Single and combined swaps in a nanobody against a methyltransferase domain

A phenylalanine in a surface loop is the landmark of this site on a methyltransferase type 12 domain-containing protein from Candidatus Thioglobus. Around it lie leucines from a helix and neighboring strands, bordered by lysines and other polar residues. The binder is a nanobody (VHH) of 124 residues. All structures here are computed, and every gain or loss in binding is a prediction that no experiment has checked.

Target sequence: MIDIGCGVSILADNLLAKGFNNISLLELSTIALETLKHRLKKSADKLTLYNENILDFESDSTFKLWHDRAVFHFLTDPKDQQTYLQKLDQYLQKDGLFLLATFSPDGPKECSKLNIVQYDQTKICNLLGDKFSLIKTLNEKHPHPNGSIQSFNYFLFQKTK

Starting nanobody: QVQLQESGGGLEQAGDSLRLSCAASGLTFIYYDSGWFRQAPGKEREFVAYISDVLDGIYYTNSVKGRFTISRDNAKNTVYLQMNSLKPEDTAVYYCARDVLRLLRGLGDDWEYWGQGTQVTVSS

Backbone model:
Amino acid sequence: MIDIGCGVSILADNLLAKGFNNISLLELSTIALETLKHRLKKSADKLTLYNENILDFESDSTFKLWHDRAVFHFLTDPKDQQTYLQKLDQYLQKDGLFLLATFSPDGPKECSKLNIVQYDQTKICNLLGDKFSLIKTLNEKHPHPNGSIQSFNYFLFQKTK
Amino acid sequence: QVQLQESGGGLEQAGDSLRLSCAASGLTFIYYDSGWFRQAPGKEREFVAYISDVLDGIYYTNSVKGRFTISRDNAKNTVYLQMNSLKPEDTAVYYCARDVLRLLRGLGDDWEYWGQGTQVTVSS
Repeated sequence: MIDIGCGVSILADNLLAKGFNNISLLELSTIALETLKHRLKKSADKLTLYNENILDFESDSTFKLWHDRAVFHFLTDPKDQQTYLQKLDQYLQKDGLFLLATFSPDGPKECSKLNIVQYDQTKICNLLGDKFSLIKTLNEKHPHPNGSIQSFNYFLFQKTK
Repeated sequence: QVQLQESGGGLEQAGDSLRLSCAASGLTFIYYDSGWFRQAPGKEREFVAYISDVLDGIYYTNSVKGRFTISRDNAKNTVYLQMNSLKPEDTAVYYCARDVLRLLRGLGDDWEYWGQGTQVTVSS
């Protein structure tokens, strides 16, 4: 699997603690990756780390699962969105799973003072086209420390072409 | 529609072995996660074992580690639970379950697809 972005996530920690392997992390921030390596100590040797921008990502590997929680929605330029989707198509195996979480249309319009693009099912399905089949959707609401509610849409796709 | 059918339950003596099977039909894609749960009399249903098709991973609850083995035969759409060194505490109705990406979503009892259960009884 590959996990796209988010240097404070404990997802890799939880998967490693349960004995799972074949975990790749892509993260732009060197500081975030160094923090993760310090936190995981010797267990970090079980990970494949890519200190890269997703738009320039290169690998000799392909993946069965492409996990993106709130990274794709920072790509506000349609050209960057298309570049991301080209990387997704190139490195996700046929029949592989794409799990995407974005802010929903009733959620925030920015994150960390940066603009984001909100997605509903219609918008993301139109963007991905016929190479991907929608398997499942979920809306989830997270309380923010400031008292507001962050509304996320989760989309699970299978690459069918 | 997805249907799950457990088989292989029965009455065993402590220290004996038993193998459960869970046959699936109606699967719409190849990447399901599979789990075994159990419910003892008067208790809540609890997680036992998990196997992932997409993560190539296996996980057990602590009380069954080293005694139970989960496996799968994808050609038969069947998941197995080999139960060795059975204890009276293993007495329960055993359920198989299927869902997607459960390790990322938690291993609670809110899975999408469930079998009807098979009784395992272990006498001392």

Residues are numbered sequentially along each chain, without an antibody numbering scheme. In the starting model, the nanobody's CDR1 lies against target residues Asp95 to Leu97, Ile135 and Gln158. CDR2 gathers around the landmark, target Phe20, while CDR3 lays a run of aliphatic side chains on the target's leucines. Each design is compared with the parent sequence, meaning the best one found up to that point, and every swap is in the nanobody.

1. With p.Leu103Met + p.Leu104Ala + p.Glu112Tyr, predicted binding is much weaker. In the parent, Leu103 rests on target Leu15, Lys18 and Phe20, Leu104 touches target Leu11 and Leu15, and Glu112 forms a salt bridge with target Lys136. Alanine offers less nonpolar surface and tyrosine cannot supply the negative charge, so either could be costly. The new complex is too uncertain for its contacts to be read, and the three CDR3 swaps cannot be separated.

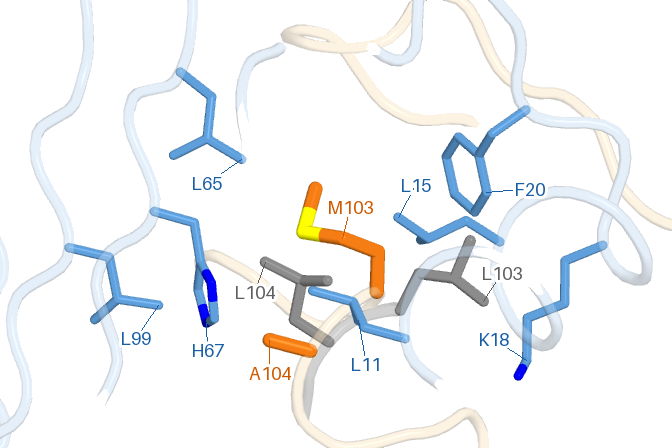
The p.Leu103Met and p.Leu104Ala swaps near target Leu11, Leu15, Lys18 and Phe20, with old side chains in gray, new ones in orange and target residues in blue. In every panel, a dashed line is a polar contact in that particular model; the text goes by what most predictions agree on, which may be fewer bonds.

2. The design p.Asp53Gly + p.Leu55Tyr + p.Asp99Pro underperforms in silico by a wide margin. In CDR2 of the parent, Asp53 only grazes target Lys64, whereas Leu55 sits against target Met1 and Phe20. Asp99, in CDR3, pairs with target Lys136. No reliable binding geometry emerges after the swaps. Tyrosine may be too large for its place, and glycine and proline could both alter loop shape, the first by loosening the backbone and the second by restricting it.

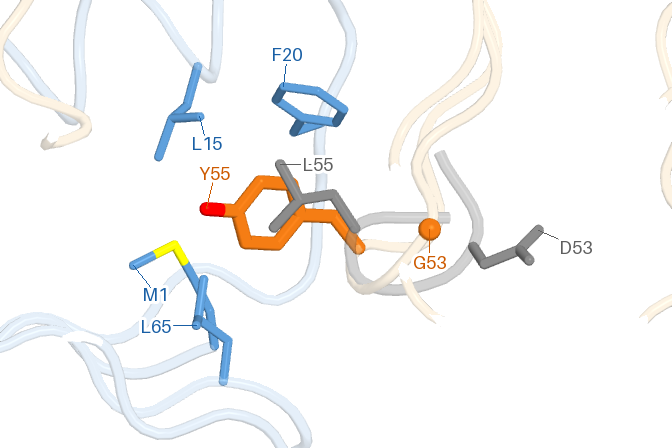
The p.Leu55Tyr and p.Asp53Gly swaps, shown with target Met1, Leu15, Phe20 and Leu65.

3. On its own, p.Gly57Asp is expected to give a far weaker binder. Gly57 of CDR2 makes only glancing contact with target Phe20, yet with aspartate here the nanobody cannot be placed with confidence. Having no side chain, glycine fits tight spaces and allows backbone angles that other residues resist. Either property could explain why so small a contact is so sensitive.

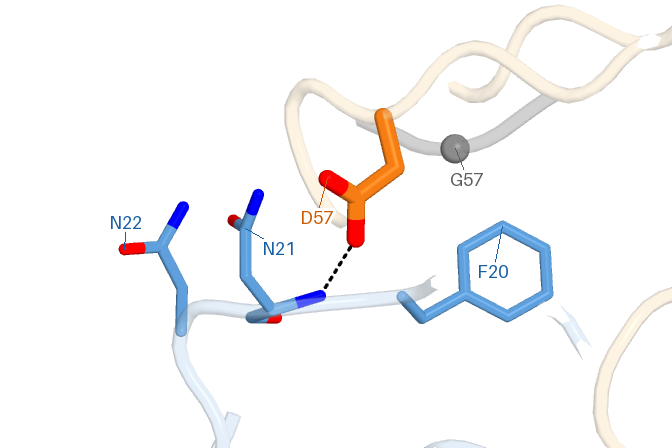
The p.Gly57Asp swap beside target Phe20, Asn21 and Asn22.

4. Combining p.Leu55Trp + p.Tyr59Glu gives a design predicted to bind much worse. The parent's Leu55 contacts target Met1 and Phe20, and its Tyr59 leans on target Lys18. Glutamate might seem a natural partner for lysine, but a lysine also has a long nonpolar stem on which a ring can rest. Losing that packing, or crowding position 55 with tryptophan, may be responsible, though the model yields no dependable arrangement to check.

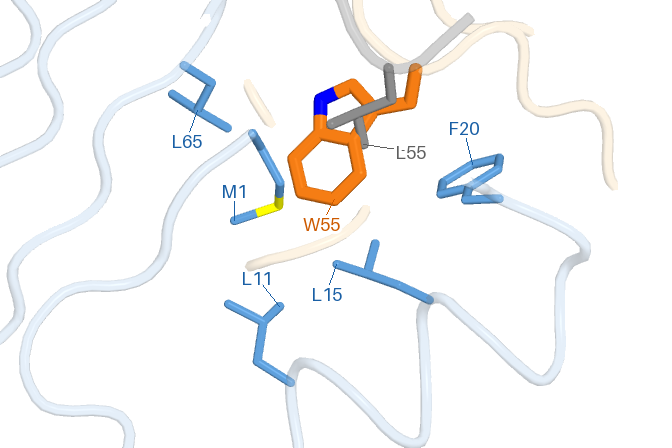
The p.Leu55Trp swap among target Met1, Leu11, Leu15, Phe20 and Leu65.

5. Predicted binding is weaker for p.Tyr31Arg + p.Asp99Gln + p.Leu103Glu. These swaps remove the CDR1 ring that lies over target Asp95, Gly96 and Leu97, neutralize a partner of target Lys136, and put a carboxylate where leucine met target Leu15 and Phe20. Burying a charge against nonpolar groups is usually expensive. The placement of this design is uncertain, however, and no single swap can be blamed.

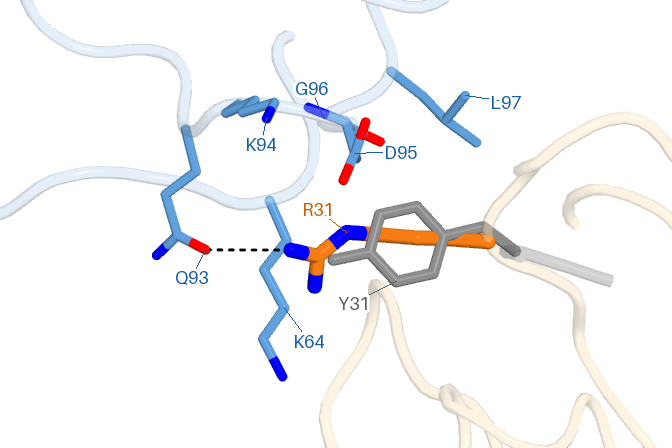
The p.Tyr31Arg swap with target Lys64 and the stretch from Gln93 to Leu97.

6. The single swap p.Tyr31Trp underperforms the parent in silico. Tryptophan keeps the contacts with target Asp95 and Leu97, gives up Gly96, reaches Lys64 and makes a hydrogen bond to the backbone of Asp95. That looks like a fair exchange, so the contacts do not explain the result. An added hydrogen bond is no guarantee of a better design.

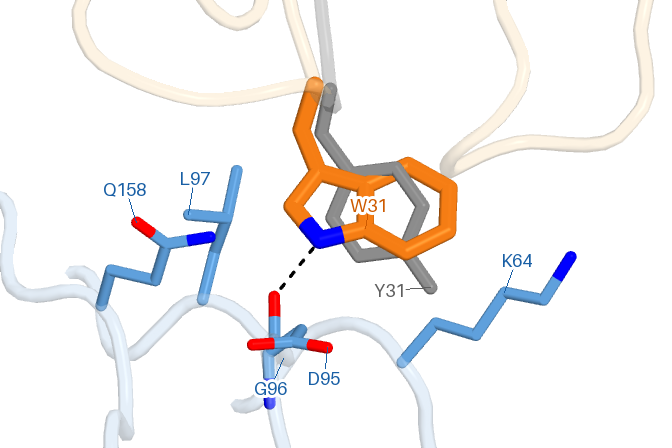
The p.Tyr31Trp swap next to target Lys64, Asp95, Gly96 and Leu97.

7. With p.Gly57Arg alone, the nanobody is predicted to bind far worse. The light touch of Gly57 on target Phe20 again gives way to a complex that cannot be modelled reliably. Since a negative and a positive side chain have a similar effect, the sign of the charge is unlikely to be the cause. A need for glycine's small size or backbone freedom fits both results, although no neutral replacement is tested.

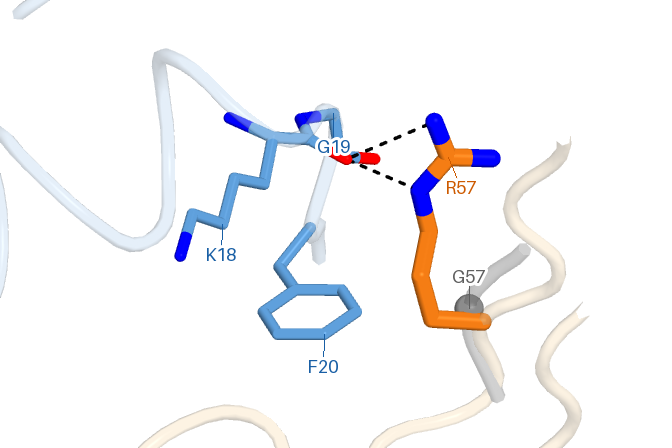
The p.Gly57Arg swap near target Lys18, Gly19 and Phe20.

8. The pair p.Leu101His + p.Leu103Tyr is expected to be a much weaker binder. Leu101 of CDR3 nestles among target Leu65, Leu97, Leu99 and Leu156, an entirely aliphatic set of strand residues, and Leu103 covers target Leu15, Lys18 and Phe20. Both replacements bring polar atoms that may lack hydrogen-bond partners there. This remains an inference, as the design finds no well-defined position on the target.

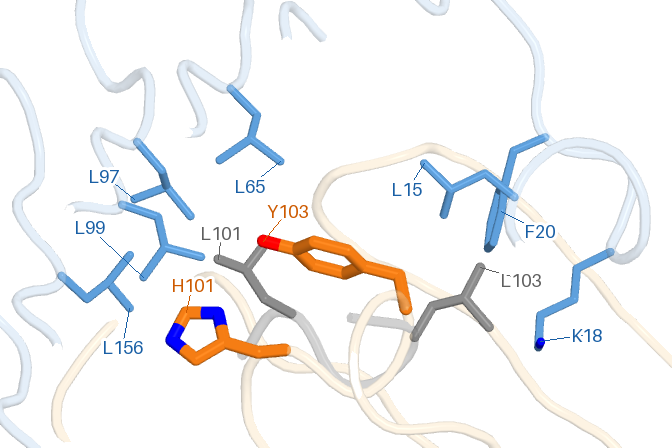
The p.Leu103Tyr and p.Leu101His swaps, with target Leu15, Phe20, Leu65, Leu97, Leu99 and Leu156.

9. For p.Ser52Asn + p.Val100Leu, predicted binding is weaker. Asn52 of CDR2 packs against target Phe20, which serine scarcely reached, and Leu100 of CDR3 adds target Lys136 to valine's contact with Leu156. The neighbors shift, however: Leu104 gains target Leu99, but Leu101 loses target Leu65 and Leu97, and Leu103 leaves target Lys18. The larger side chains may improve their own packing while unseating the more important Leu101.

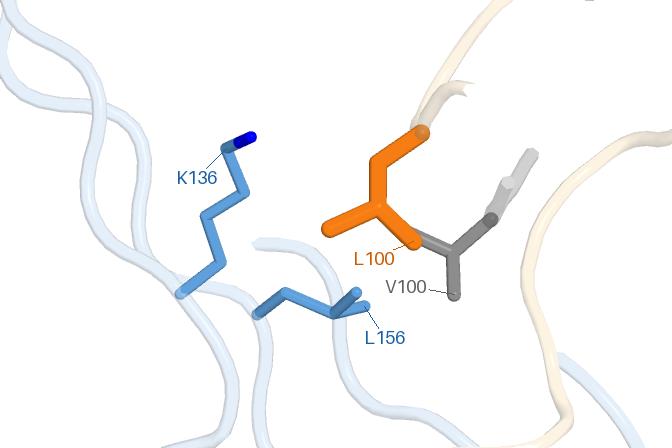
The p.Val100Leu swap beside target Lys136 and Leu156.

10. The design p.Asp56Asn + p.Leu101Phe + p.Leu103Gly is predicted to bind worse. Asparagine removes the charge behind the CDR2 salt bridge from Asp56 to target Lys64. Phenylalanine puts a rigid ring among the target leucines that held Leu101, and glycine strips away the side chain that covered target Leu15 and Phe20. Any of these could contribute, and the resulting model is too uncertain to tell them apart.

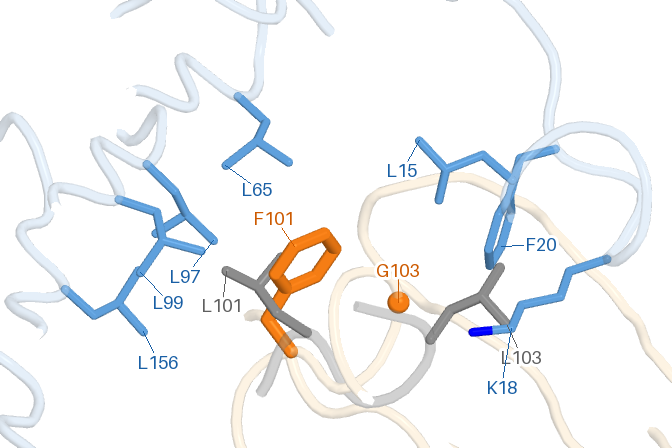
The p.Leu101Phe and p.Leu103Gly swaps, with target Leu15, Phe20, Leu65, Leu97, Leu99 and Leu156.

11. With p.Tyr50Phe + p.Ile58Thr + p.Leu103Phe, the design outperforms the parent in silico. In CDR2, Phe50 keeps the contact with target Phe20, and Thr58 merely brushes it. Phe103 changes more, retaining target Leu15 and Phe20 and trading Lys18 for Met1 and Leu65. Leu55 also gains target Leu15, while Phe29, Tyr31 and Leu104 lose packing on target Gln158, Leu97 and Leu15, respectively. A ring without tyrosine's hydroxyl plausibly suits the nonpolar patch at position 103, but that swap is not tested alone. All three pass into the new parent sequence.

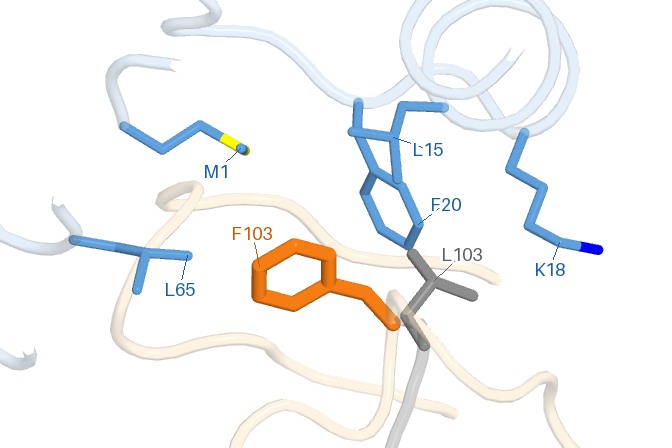
The p.Leu103Phe swap among target Met1, Leu15, Lys18, Phe20 and Leu65.

12. Predicted binding is far weaker with p.Phe50Tyr + p.Leu55Gly + p.Thr58Asp. Glycine abandons the packing of Leu55 on target Met1, Leu15 and Phe20, and the restored Tyr50 hardly meets Phe20. Asp58 forms a backbone-to-backbone hydrogen bond with target Lys18, and Tyr31 and Ser52 gain packing, but Leu101 loses target Leu65 and Leu97 and Phe103 loses target Met1. The gains apparently cannot make up for a thinner hydrophobic center.

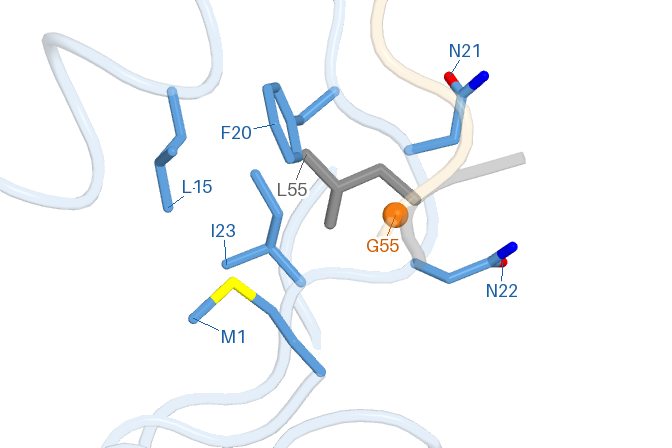
The p.Leu55Gly swap near target Met1, Leu15, Phe20 and Asn21.

13. The pair p.Phe29Trp + p.Leu104Phe is expected to be a weaker binder. In CDR1, the parent's Phe29 makes a backbone hydrogen bond to target Gln158, whereas Trp29 packs against target Ile135 and Gln158. Phe104 extends from target Leu11 to Leu65, His67 and Leu99, but its neighbor Phe103 lets go of target Met1. Adjacent rings may compete for room, although the tryptophan could also be the cause.

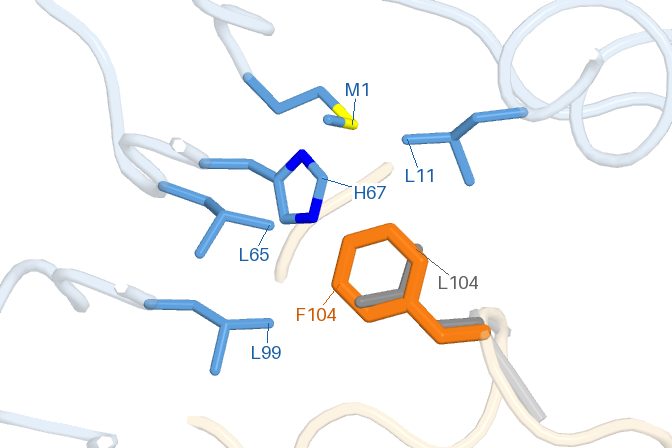
The p.Leu104Phe swap with target Met1, Leu11, Leu65, His67 and Leu99.

14. Introduced alone, p.Leu101Arg underperforms severely in silico. The parent's leucine sits among target Leu65, Leu97 and Leu99, none of which can offset a positive charge, and the arginine design has no trustworthy bound structure. Together with the histidine and phenylalanine designs, which also carry other swaps, this suggests that the pocket prefers a nonpolar side chain of leucine's size and shape.

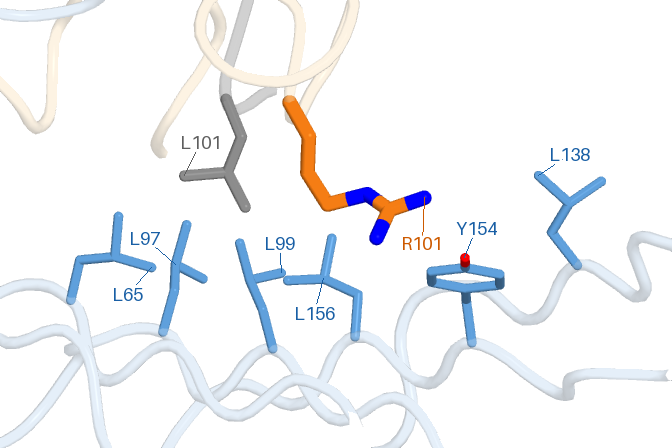
The p.Leu101Arg swap among target Leu65, Leu97, Leu99 and Leu156.

15. With p.Phe29Val alone, predicted binding is stronger. Where phenylalanine offered a backbone hydrogen bond to target Gln158, valine packs against target Ile135 and Gln158. Elsewhere, the nanobody's Leu107 gains target Lys18, and Asp99 loses its salt bridge to target Lys136, which therefore seems dispensable here. Trp29 touches the same target residues in design 13, so valine's advantage may lie in reaching them with little bulk. Val29 joins the parent sequence.

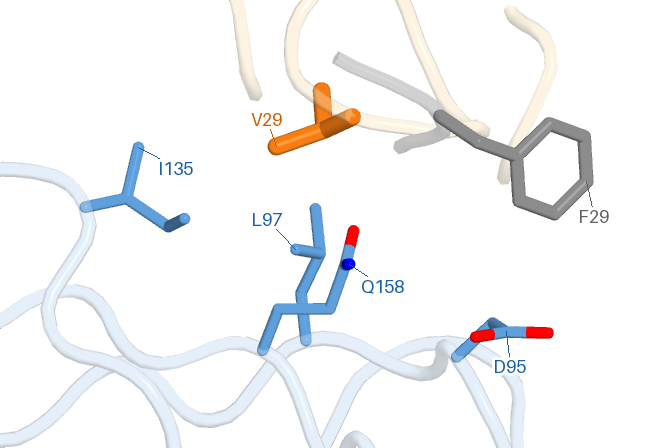
The p.Phe29Val swap near target Asp95, Leu97, Ile135 and Gln158.

16. The design p.Ile30Gln + p.Phe50Val + p.Leu104Phe is predicted to bind much worse. Gln30 fails to hold isoleucine's contact with target Asp95, and Val50 no longer reaches target Phe20. Val29 also comes away from target Ile135 and Gln158, and Asp53 loses a backbone hydrogen bond to target Lys64. Phe104 adds target Met1 and Leu65 to leucine's contacts with Leu11 and His67, and Phe103 gains target Lys18 and Phe20. Extra CDR3 packing seems unable to compensate for the loosening of CDR1 and CDR2.

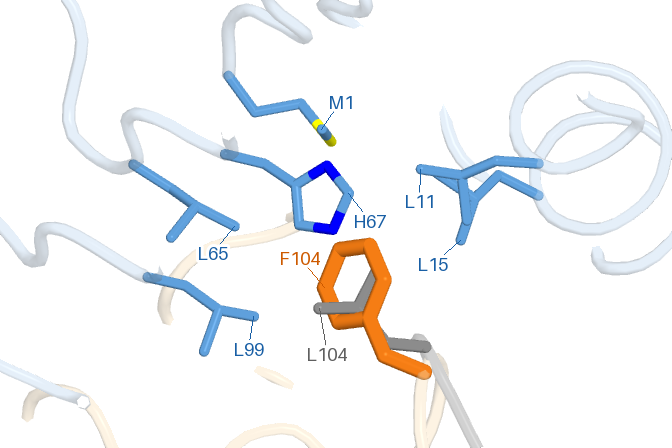
The p.Leu104Phe swap with target Met1, Leu11, Leu15, Leu65 and His67.

17. The pair p.Ile30Thr + p.Leu55Val is expected to be a stronger binder. Threonine is branched like isoleucine but carries a hydroxyl, a suitable partner for an aspartate. Thr30 keeps the packing on target Asp95, adds a hydrogen bond to it, and bonds through its backbone to target Gln158. Tyr31 gains packing on Asp95 as well. Val55 gives up target Leu15 but holds Met1 and Phe20. The new polar contacts are a plausible source of the gain, though neither swap is isolated, and both are kept.

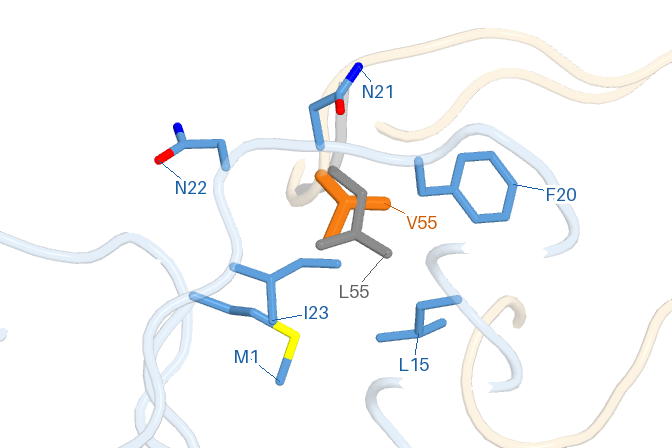
The p.Leu55Val swap beside target Met1, Leu15, Phe20 and Asn21.

Design 17 is the best overall. It carries p.Phe29Val + p.Ile30Thr + p.Tyr50Phe + p.Leu55Val + p.Ile58Thr + p.Leu103Phe, has a confidently modelled interface, and is predicted to bind far better than the starting nanobody.

Final nanobody: QVQLQESGGGLEQAGDSLRLSCAASGLTVTYYDSGWFRQAPGKEREFVAFISDVVDGTYYTNSVKGRFTISRDNAKNTVYLQMNSLKPEDTAVYYCARDVLRFLRGLGDDWEYWGQGTQVTVSS

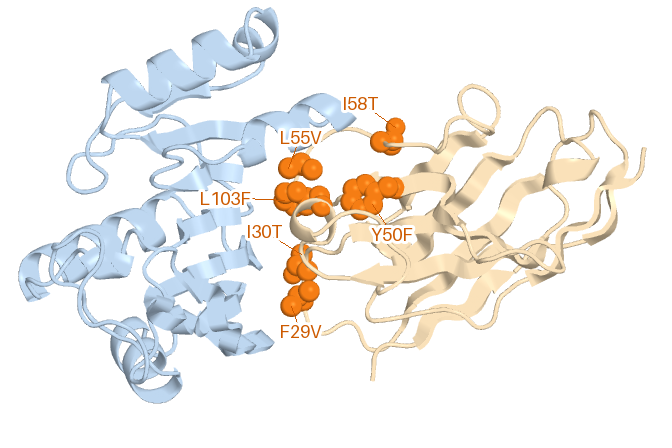
The whole final complex, with the target in pale blue, the nanobody in pale orange and the side chains that differ from the start as orange spheres.

For this target, the predictions favor a closely fitted hydrophobic center. CDR3 supplies Leu101 for target Leu65, Leu97 and Leu99, Phe103 for target Met1, Leu15 and Leu65, and aliphatic support from Val100 and Leu104. Around target Phe20, CDR2 does best with rings at positions 50 and 59, a modest aliphatic side chain at 55 and glycine at 57. At the more polar edge, the favored CDR1 has a compact Val29 against target Ile135, a hydrogen-bonding Thr30 at target Asp95, and tyrosine at 31. The nanobody's Glu112 still pairs with target Lys136 in the final model, while the starting salt bridges of Asp56 and Asp99 are absent.

The predictions argue most directly against a charged side chain at nanobody position 57, arginine at 101 and tryptophan at 31. With less certainty, because the swaps come in combinations, they also disfavor glycine or large rings at 55, polar groups at 103 and phenylalanine at 104. Extra bulk is worth avoiding wherever it gains contacts for one side chain at the expense of the packing of Leu101 or Phe103.